Mutating a nanobody against an IS3 family transposase

Target, an IS3 family transposase from Bacillota: MEITRPNHVWGVDITYLRMGRGFMYLFTIIDWFSRKVIDYELSSTLEKGFVIDCLKRALRHGKPAIINSDQGSHFTNADYLGLLKEYGIQVSMDGKGRATDNSRTERFFRALKYECIYLNEFENPKELRKGIRRYVTFYNTDR

Starting nanobody binder, numbered sequentially along the chain: DVQLVESGGGLVQPGGSLRLSCAASESIFRGYSMAWYRQGPGEQRELVAVIMDNGSPGYADSVKGRFTISRDNAKNMVYLLMSNLRPEDTAVYYCNREGKNPWGQGTQVTVSS

A model of the two together, with the target as the first chain:
Amino acid sequence: MEITRPNHVWGVDITYLRMGRGFMYLFTIIDWFSRKVIDYELSSTLEKGFVIDCLKRALRHGKPAIINSDQGSHFTNADYLGLLKEYGIQVSMDGKGRATDNSRTERFFRALKYECIYLNEFENPKELRKGIRRYVTFYNTDR
Amino acid sequence: DVQLVESGGGLVQPGGSLRLSCAASESIFRGYSMAWYRQGPGEQRELVAVIMDNGSPGYADSVKGRFTISRDNAKNMVYLLMSNLRPEDTAVYYCNREGKNPWGQGTQVTVSS
Repeated sequence: MEITRPNHVWGVDITYLRMGRGFMYLFTIIDWFSRKVIDYELSSTLEKGFVIDCLKRALRHGKPAIINSDQGSHFTNADYLGLLKEYGIQVSMDGKGRATDNSRTERFFRALKYECIYLNEFENPKELRKGIRRYVTFYNTDR
Repeated sequence: DVQLVESGGGLVQPGGSLRLSCAASESIFRGYSMAWYRQGPGEQRELVAVIMDNGSPGYADSVKGRFTISRDNAKNMVYLLMSNLRPEDTAVYYCNREGKNPWGQGTQVTVSS
């Protein structure tokens, strides 16, 4: 599939980030053409709500033709799929584990980890959220 | 040829110790964070510990101070040293890359009262 313009495909995924006291989950939405982070959300749990809420927030400002994810439980549940159907968004899931387009979220997660998370000692969710906000602003403007 | 193989589970008494091992293919392991999950009877799979590719660990509150995650990047191995085991630690333990497919079959840990 060829990606030809912004808001053609958004990639979504979840990763884990460490803190001085535990870890958090980061859900991220990335536009595959521009490689910009559209939106993100942190959660201390893998409850479905933070993914749904983040996605609803992002959809207020734009709508892709396609959202691509892996086959994790957050991306196969009825609430997630129902939201995408409501907006007329095509669902795509990784099943083959290839293509350079599938690596965009992984590249962002690695950059975030090595350029922000590993260089700082975030002790709690508030500090982590503030650090990520600064980094995403940098990533979206100065890269 | 893409594999995750957990081992080292068994039956232990409360207060005992076990060391779990996970062998992963290079394509799963190299450059990625790895984690141990567990799933108790009738429960959802929960994240127990993570280890970043640079060796930095993270732990769920329920196991902090008792469990130690480590990795050997040369051998593509992840380990979980479990100490001071409690009955509530009874579960099937899985090694995985960031919650993504594929999953291994897991290794059973049973802490008898």

All structures and changes in binding described here are computed predictions, not measurements.

1. Would you expect the binder mutations p.Ser33Arg in CDR1 and p.Arg97Leu in CDR3 to loosen its hold on the target? Result: Yes, the predicted hold loosens. Neither the starting binder nor this variant can be placed reliably on the target, so contacts cannot explain the difference. The starting binder remains the parent sequence, the one on which variants are built.

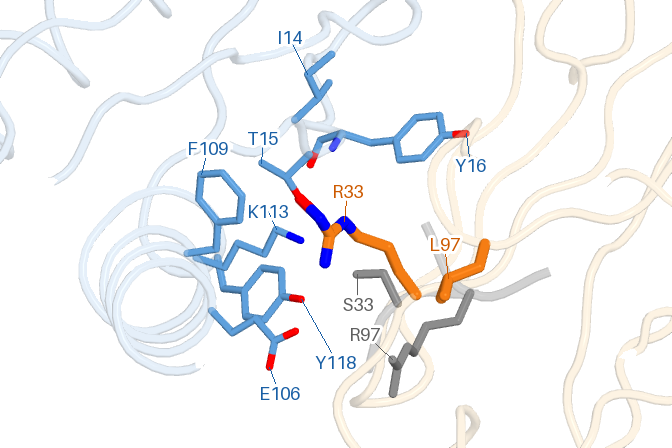
Binder mutations p.Ser33Arg and p.Arg97Leu, with old side chains in gray, new ones in orange, and target residues including Tyr16, Glu106 and Lys113 in blue. In every panel, a dashed line is a polar contact in that particular model; the discussion ignores those that don't recur across predictions.

2. What happens to binding if we go with p.Gly31Ala and p.Ser33Lys in CDR1, plus p.Glu98Tyr in CDR3? Result: Predicted binding gets weaker. There is still no dependable binding position to interpret, and the mutations are dropped.

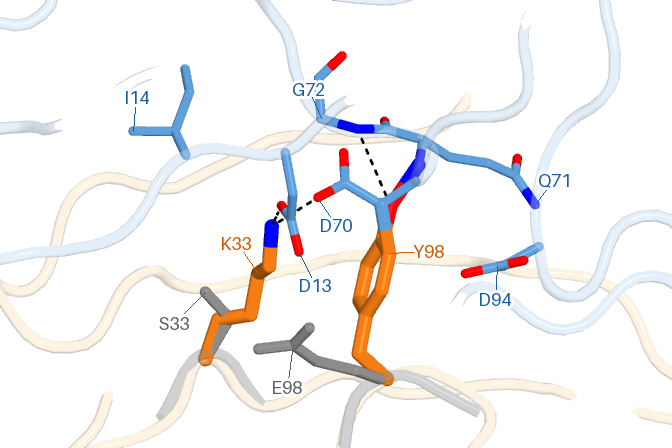
Mutations p.Glu98Tyr and p.Ser33Lys near target Asp13, Asp70 and Gln71, with the old binder overlaid on the new pose.

3. If p.Asp53Ser were made in CDR2, would binding suffer? Result: Yes, it is predicted to suffer. The mutation removes a negative charge, but with the binder's placement uncertain, the cause of the loss is unclear. The parent sequence keeps Asp53.

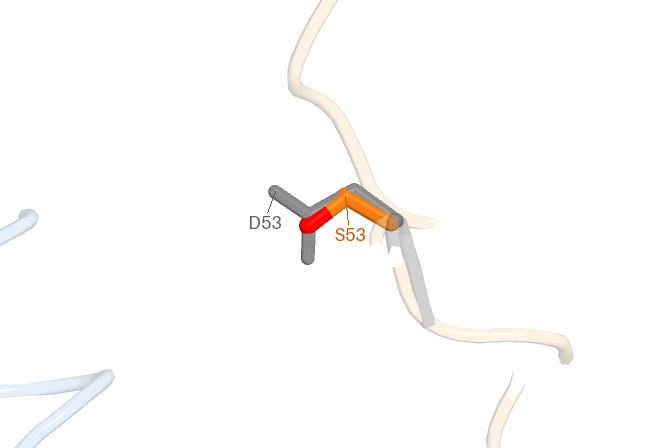
Mutation p.Asp53Ser, with the old binder overlaid on the new pose and no target residue near enough to draw.

4. Is p.Tyr32Gly in CDR1, together with p.Val50Tyr and p.Asp53Leu in CDR2, bad news for binding? Result: Yes, modelled binding suffers. No trustworthy interface emerges to show which mutation matters, and none is kept.

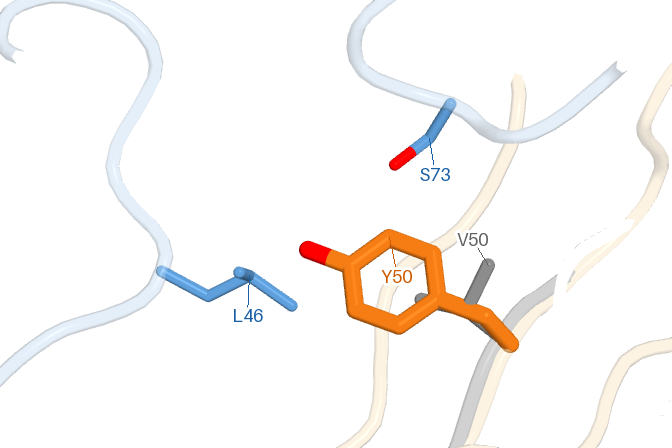
Mutation p.Val50Tyr near target Leu46 and Ser73, with the old binder overlaid on the new pose.

5. What is the expected binding outcome of p.Asn101Tyr in CDR3? Result: Likely comparable to the parent sequence. The binder can now be placed, but its new ring only grazes target Gln71, which may be too little to help. The mutation is not carried forward.

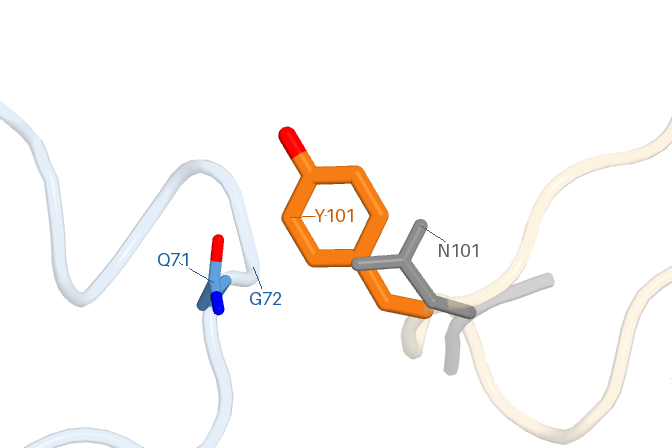
Mutation p.Asn101Tyr beside target Gln71 and Gly72.

6. Would you expect p.Ser33Glu in CDR1 to loosen the binder's hold? Result: No, it tightens the predicted hold. Where the serine had no definable partners, binder Glu33 hydrogen-bonds to target Tyr16 and Tyr118, rests against Tyr16 and forms a salt bridge with target Lys113. A carboxylate seems well suited to these tyrosines and the positive charge beside them. That would also fit the losses with arginine and lysine here, although neither was tested alone. Glu33 enters the parent sequence.

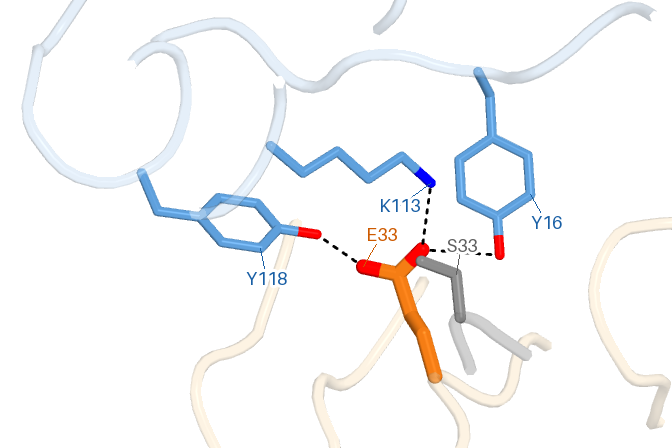
Mutation p.Ser33Glu among target Tyr16, Lys113 and Tyr118.

7. What happens to binding with p.Lys100Tyr in CDR3? Result: Computed binding gets weaker. Binder Lys100 forms salt bridges with target Asp13 and Asp70, whereas the tyrosine lies against target Glu106 and Phe109. Elsewhere, binder Ser56 and Lys64 lose hydrogen bonds, while its Tyr32 and Tyr37 gain packing and its Glu33 pairs with target Arg18. The lost charge pairs probably outweigh these gains, and the variant is set aside.

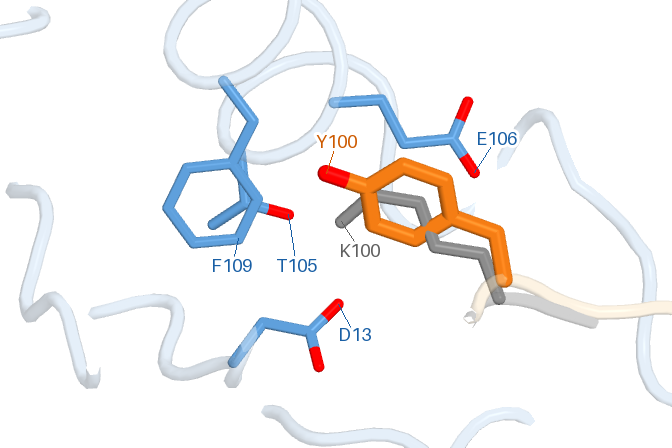
Mutation p.Lys100Tyr near target Asp13, Glu106 and Phe109, with the old binder overlaid on the new pose.

8. If p.Gly58Val were made in CDR2, would binding suffer? Result: Yes, predicted binding would suffer badly. Binder Gly58 lightly brushes target Arg18 and Phe23, and with valine the binder no longer has a reliable placement. A branched side chain may fit this spot poorly or strain the local backbone. The valine is discarded.

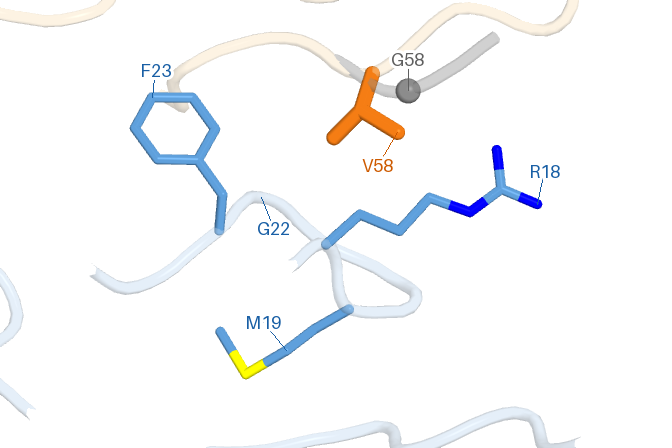
Mutation p.Gly58Val near target Arg18, Met19, Gly22 and Phe23.

9. Is pairing p.Pro57Thr in CDR2 with p.Glu98Thr in CDR3 bad news for binding? Result: Yes, modelled binding falls sharply. In the parent sequence, the backbone of Pro57 hydrogen-bonds to target Arg18, and Glu98 sits near the like charge of target Glu106. Removing that repulsion might seem helpful, but the variant has no dependable interface to explain the loss. Neither mutation is kept.

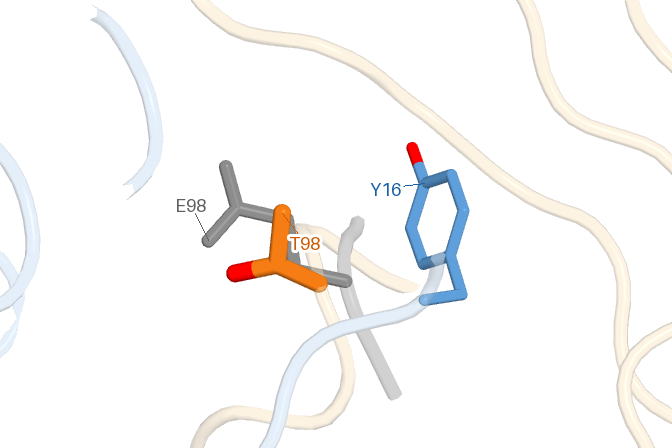
Mutation p.Glu98Thr with target Tyr16.

10. What is the expected binding outcome of p.Glu98Asp, p.Gly99Phe and p.Asn101Trp, all in CDR3? Result: Likely improved over the parent sequence. The shorter Asp98 escapes the repulsion from target Glu106, hydrogen-bonds to target Thr15 and forms a salt bridge with target Lys113. Binder positions 99 and 101 previously made no lasting contact. Now Phe99 nestles against target Ile14, Leu46 and His74, while Trp101 covers target Asp70, Gln71, Gly72 and Lys96 and hydrogen-bonds to Asp70 through its own backbone. Among other shifts, binder Glu33 gains a salt bridge to target Arg18, and binder Lys100 loses its bridge to target Asp70. The rings plausibly help by burying surface, but the credit cannot be divided. All three mutations are carried forward.

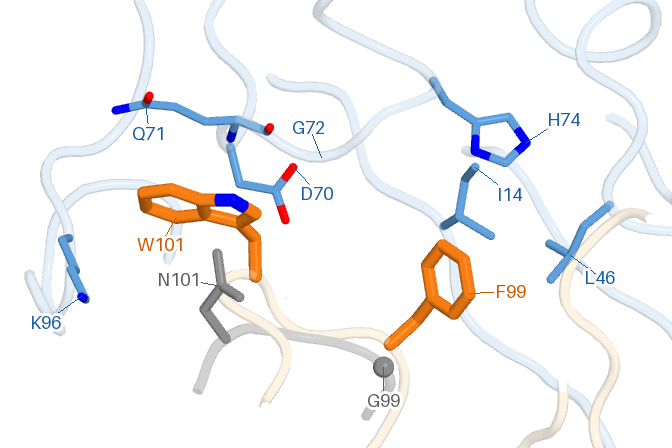
Mutations p.Asn101Trp and p.Gly99Phe with target Ile14, Leu46, Asp70, Gln71 and Lys96.

11. Would you expect p.Lys100Tyr to loosen the hold in this altered CDR3? Result: No, this time the predicted hold tightens. Binder Lys100 now only skims target Asp70 and Glu106, so replacing it no longer costs the salt bridges it made before. That may account for the contrast with variant 7. The contacts do not explain the gain itself, since Tyr100 merely brushes target Gly97 and binder Glu33 loses its bridge to target Arg18. Tyr100 joins the parent sequence.

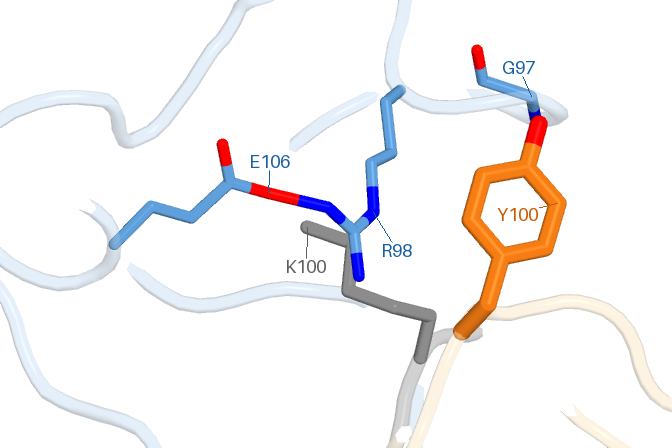
Mutation p.Lys100Tyr near target Gly97, Arg98 and Glu106.

12. What happens to binding if we go with p.Gly58Ser in CDR2 and p.Phe99Trp in CDR3? Result: Predicted binding gets much weaker. Binder Phe99 is surrounded by target Ile14, Thr15, Tyr16, Tyr25 and Leu46, and tryptophan retains only Leu46. Ser58 meets target Phe23 more fully than glycine does, but binder Ala35 loses its packing with target Tyr16, and binder Pro57 its hydrogen bond to target Arg18. The larger ring may not fit the pocket, though this pair alone cannot establish that. The parent sequence is unchanged.

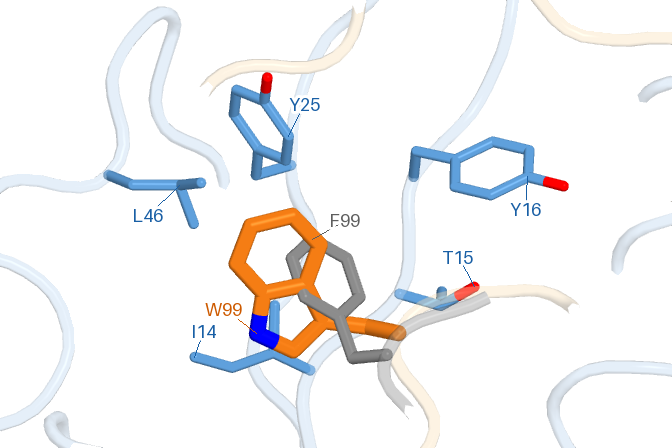
Mutation p.Phe99Trp with target Ile14, Thr15, Tyr16, Tyr25 and Leu46.

13. If p.Val50Thr and p.Gly58Arg in CDR2 were made along with p.Arg97Lys in CDR3, would binding suffer? Result: Yes, it is expected to suffer. Thr50 keeps valine's contacts with target Tyr16 and Phe23 and adds a hydrogen bond to target Arg18. Lys97 turns a glancing contact with target Glu106 into a salt bridge. Arg58 lies against target Phe23 and hydrogen-bonds to the backbone of target Met19, but also brings its positive charge up to target Arg18. That repulsion, along with contacts lost by binder Glu33, Pro57 and Ala60, may outweigh the new bonds. All three mutations are dropped.

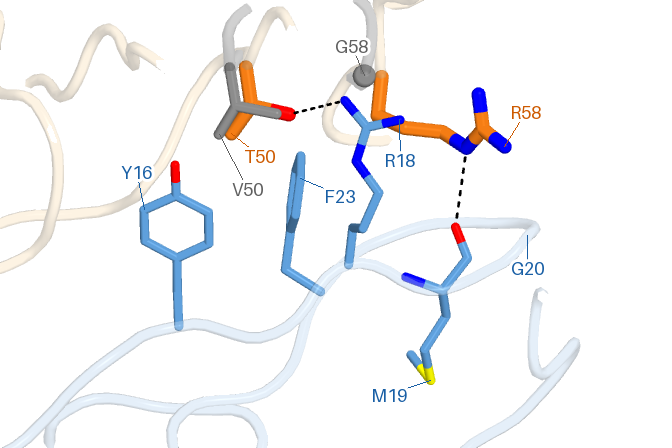
Mutations p.Gly58Arg and p.Val50Thr near target Tyr16, Arg18, Met19 and Phe23.

14. Is combining p.Pro57Ala and p.Gly58Ser in CDR2 bad news for binding? Result: No, it is good news: predicted binding rises. Ala57 gives up proline's backbone hydrogen bond to target Arg18, but Ser58 settles against target Phe23, and binder Tyr100 gains contact with target Ala99. Serine may be small enough to fit where valine does not, perhaps helped by a more flexible neighbor. Its presence here also points to tryptophan as the likelier problem in variant 12. Both mutations are kept.

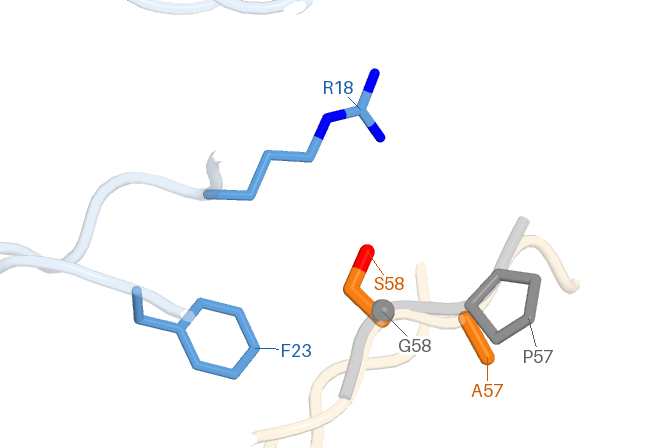
Mutations p.Gly58Ser and p.Pro57Ala beside target Arg18 and Phe23.

15. What is the expected binding outcome of p.Tyr59Arg in CDR2 with p.Arg97Pro and p.Tyr100His in CDR3? Result: Likely severely impaired relative to the parent sequence. Beforehand, binder Tyr59 and Arg97 make only faint contacts, while Tyr100 rests on target Gly97 and Ala99. Afterward, the binder cannot be placed with confidence. Proline could distort the base of CDR3, but the contacts identify no culprit, and the variant is discarded.

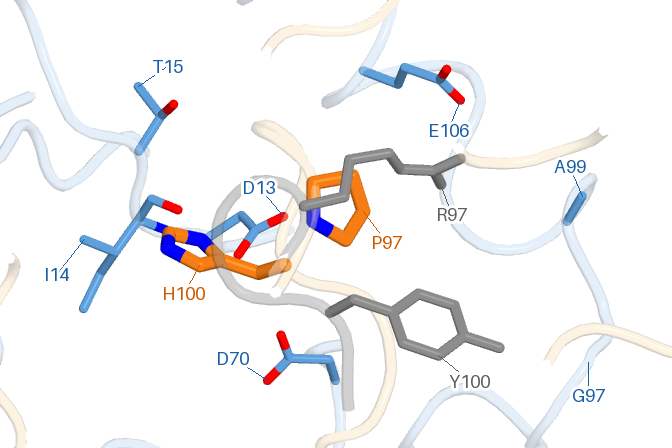
Mutations p.Tyr100His and p.Arg97Pro with target Asp70, Gly97, Ala99 and Glu106.

16. Would you expect p.Asp98Glu and p.Trp101Lys in CDR3 to loosen the hold? Result: Yes, the modelled hold loosens greatly. Glu98 trades the hydrogen bond to target Thr15 for a salt bridge with target Lys113. Lys101 pairs with target Asp13, Asp70 and Glu106, but lacks tryptophan's contacts with target Gln71 and Lys96. The whole binder shifts, and its Tyr32, Ala35 and Gln44 lose contacts. The added salt bridges apparently cannot make up for the earlier fit, and neither mutation is kept.

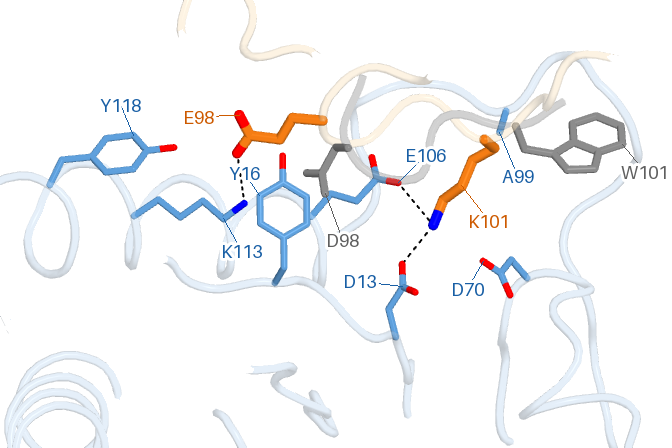
Mutations p.Trp101Lys and p.Asp98Glu near target Asp13, Asp70, Glu106 and Lys113, with the old binder overlaid on the new pose.

The best design is variant 14, which carries p.Ser33Glu, p.Pro57Ala, p.Gly58Ser, p.Glu98Asp, p.Gly99Phe, p.Lys100Tyr and p.Asn101Trp. Its interface is confidently modelled, and it is predicted to bind far better than the starting nanobody.

Final sequence: DVQLVESGGGLVQPGGSLRLSCAASESIFRGYEMAWYRQGPGEQRELVAVIMDNGSASYADSVKGRFTISRDNAKNMVYLLMSNLRPEDTAVYYCNRDFYWPWGQGTQVTVSS

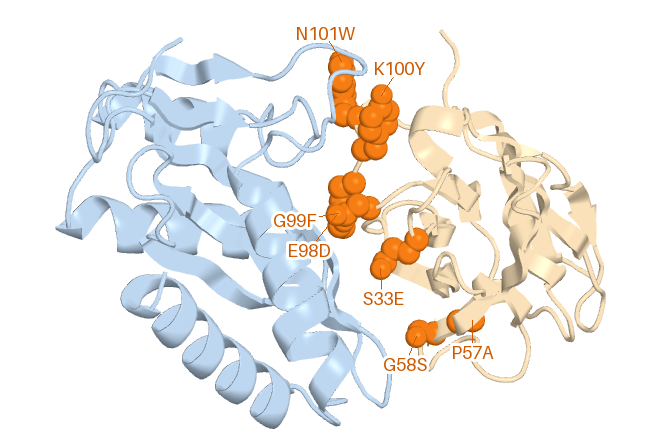
The final complex, with the target in pale blue, the binder in pale orange and the side chains that differ from the start as orange spheres.

What does this target want from a binder? The predictions favor covering target Tyr16 and Phe23, a job shared by binder Ala35, Tyr37, Leu47, Val50, Ser58 and Ala60. They also favor glutamate at binder position 33, hydrogen-bonded to target Tyr16 and Tyr118. Further polar links join binder Tyr32 to target Asp101 and binder Asp61 to target Arg21.

In CDR3, the favored combination is a short acid followed by aromatic rings: Asp98 at target Thr15, Phe99 in the pocket around target Ile14 and Leu46, Tyr100 on target Gly97 and Ala99, and Trp101 across target Asp70, Gln71 and Lys96. Tyrosine at 100 is favored only once its neighbors are in place.

The predictions argue against valine at binder position 58. Less certainly, because these mutations came with others, they disfavor positive charges at 33, 58 and 101, tryptophan at 99 and proline at 97. Extra salt bridges bring no predicted benefit here when they come at the cost of the existing fit.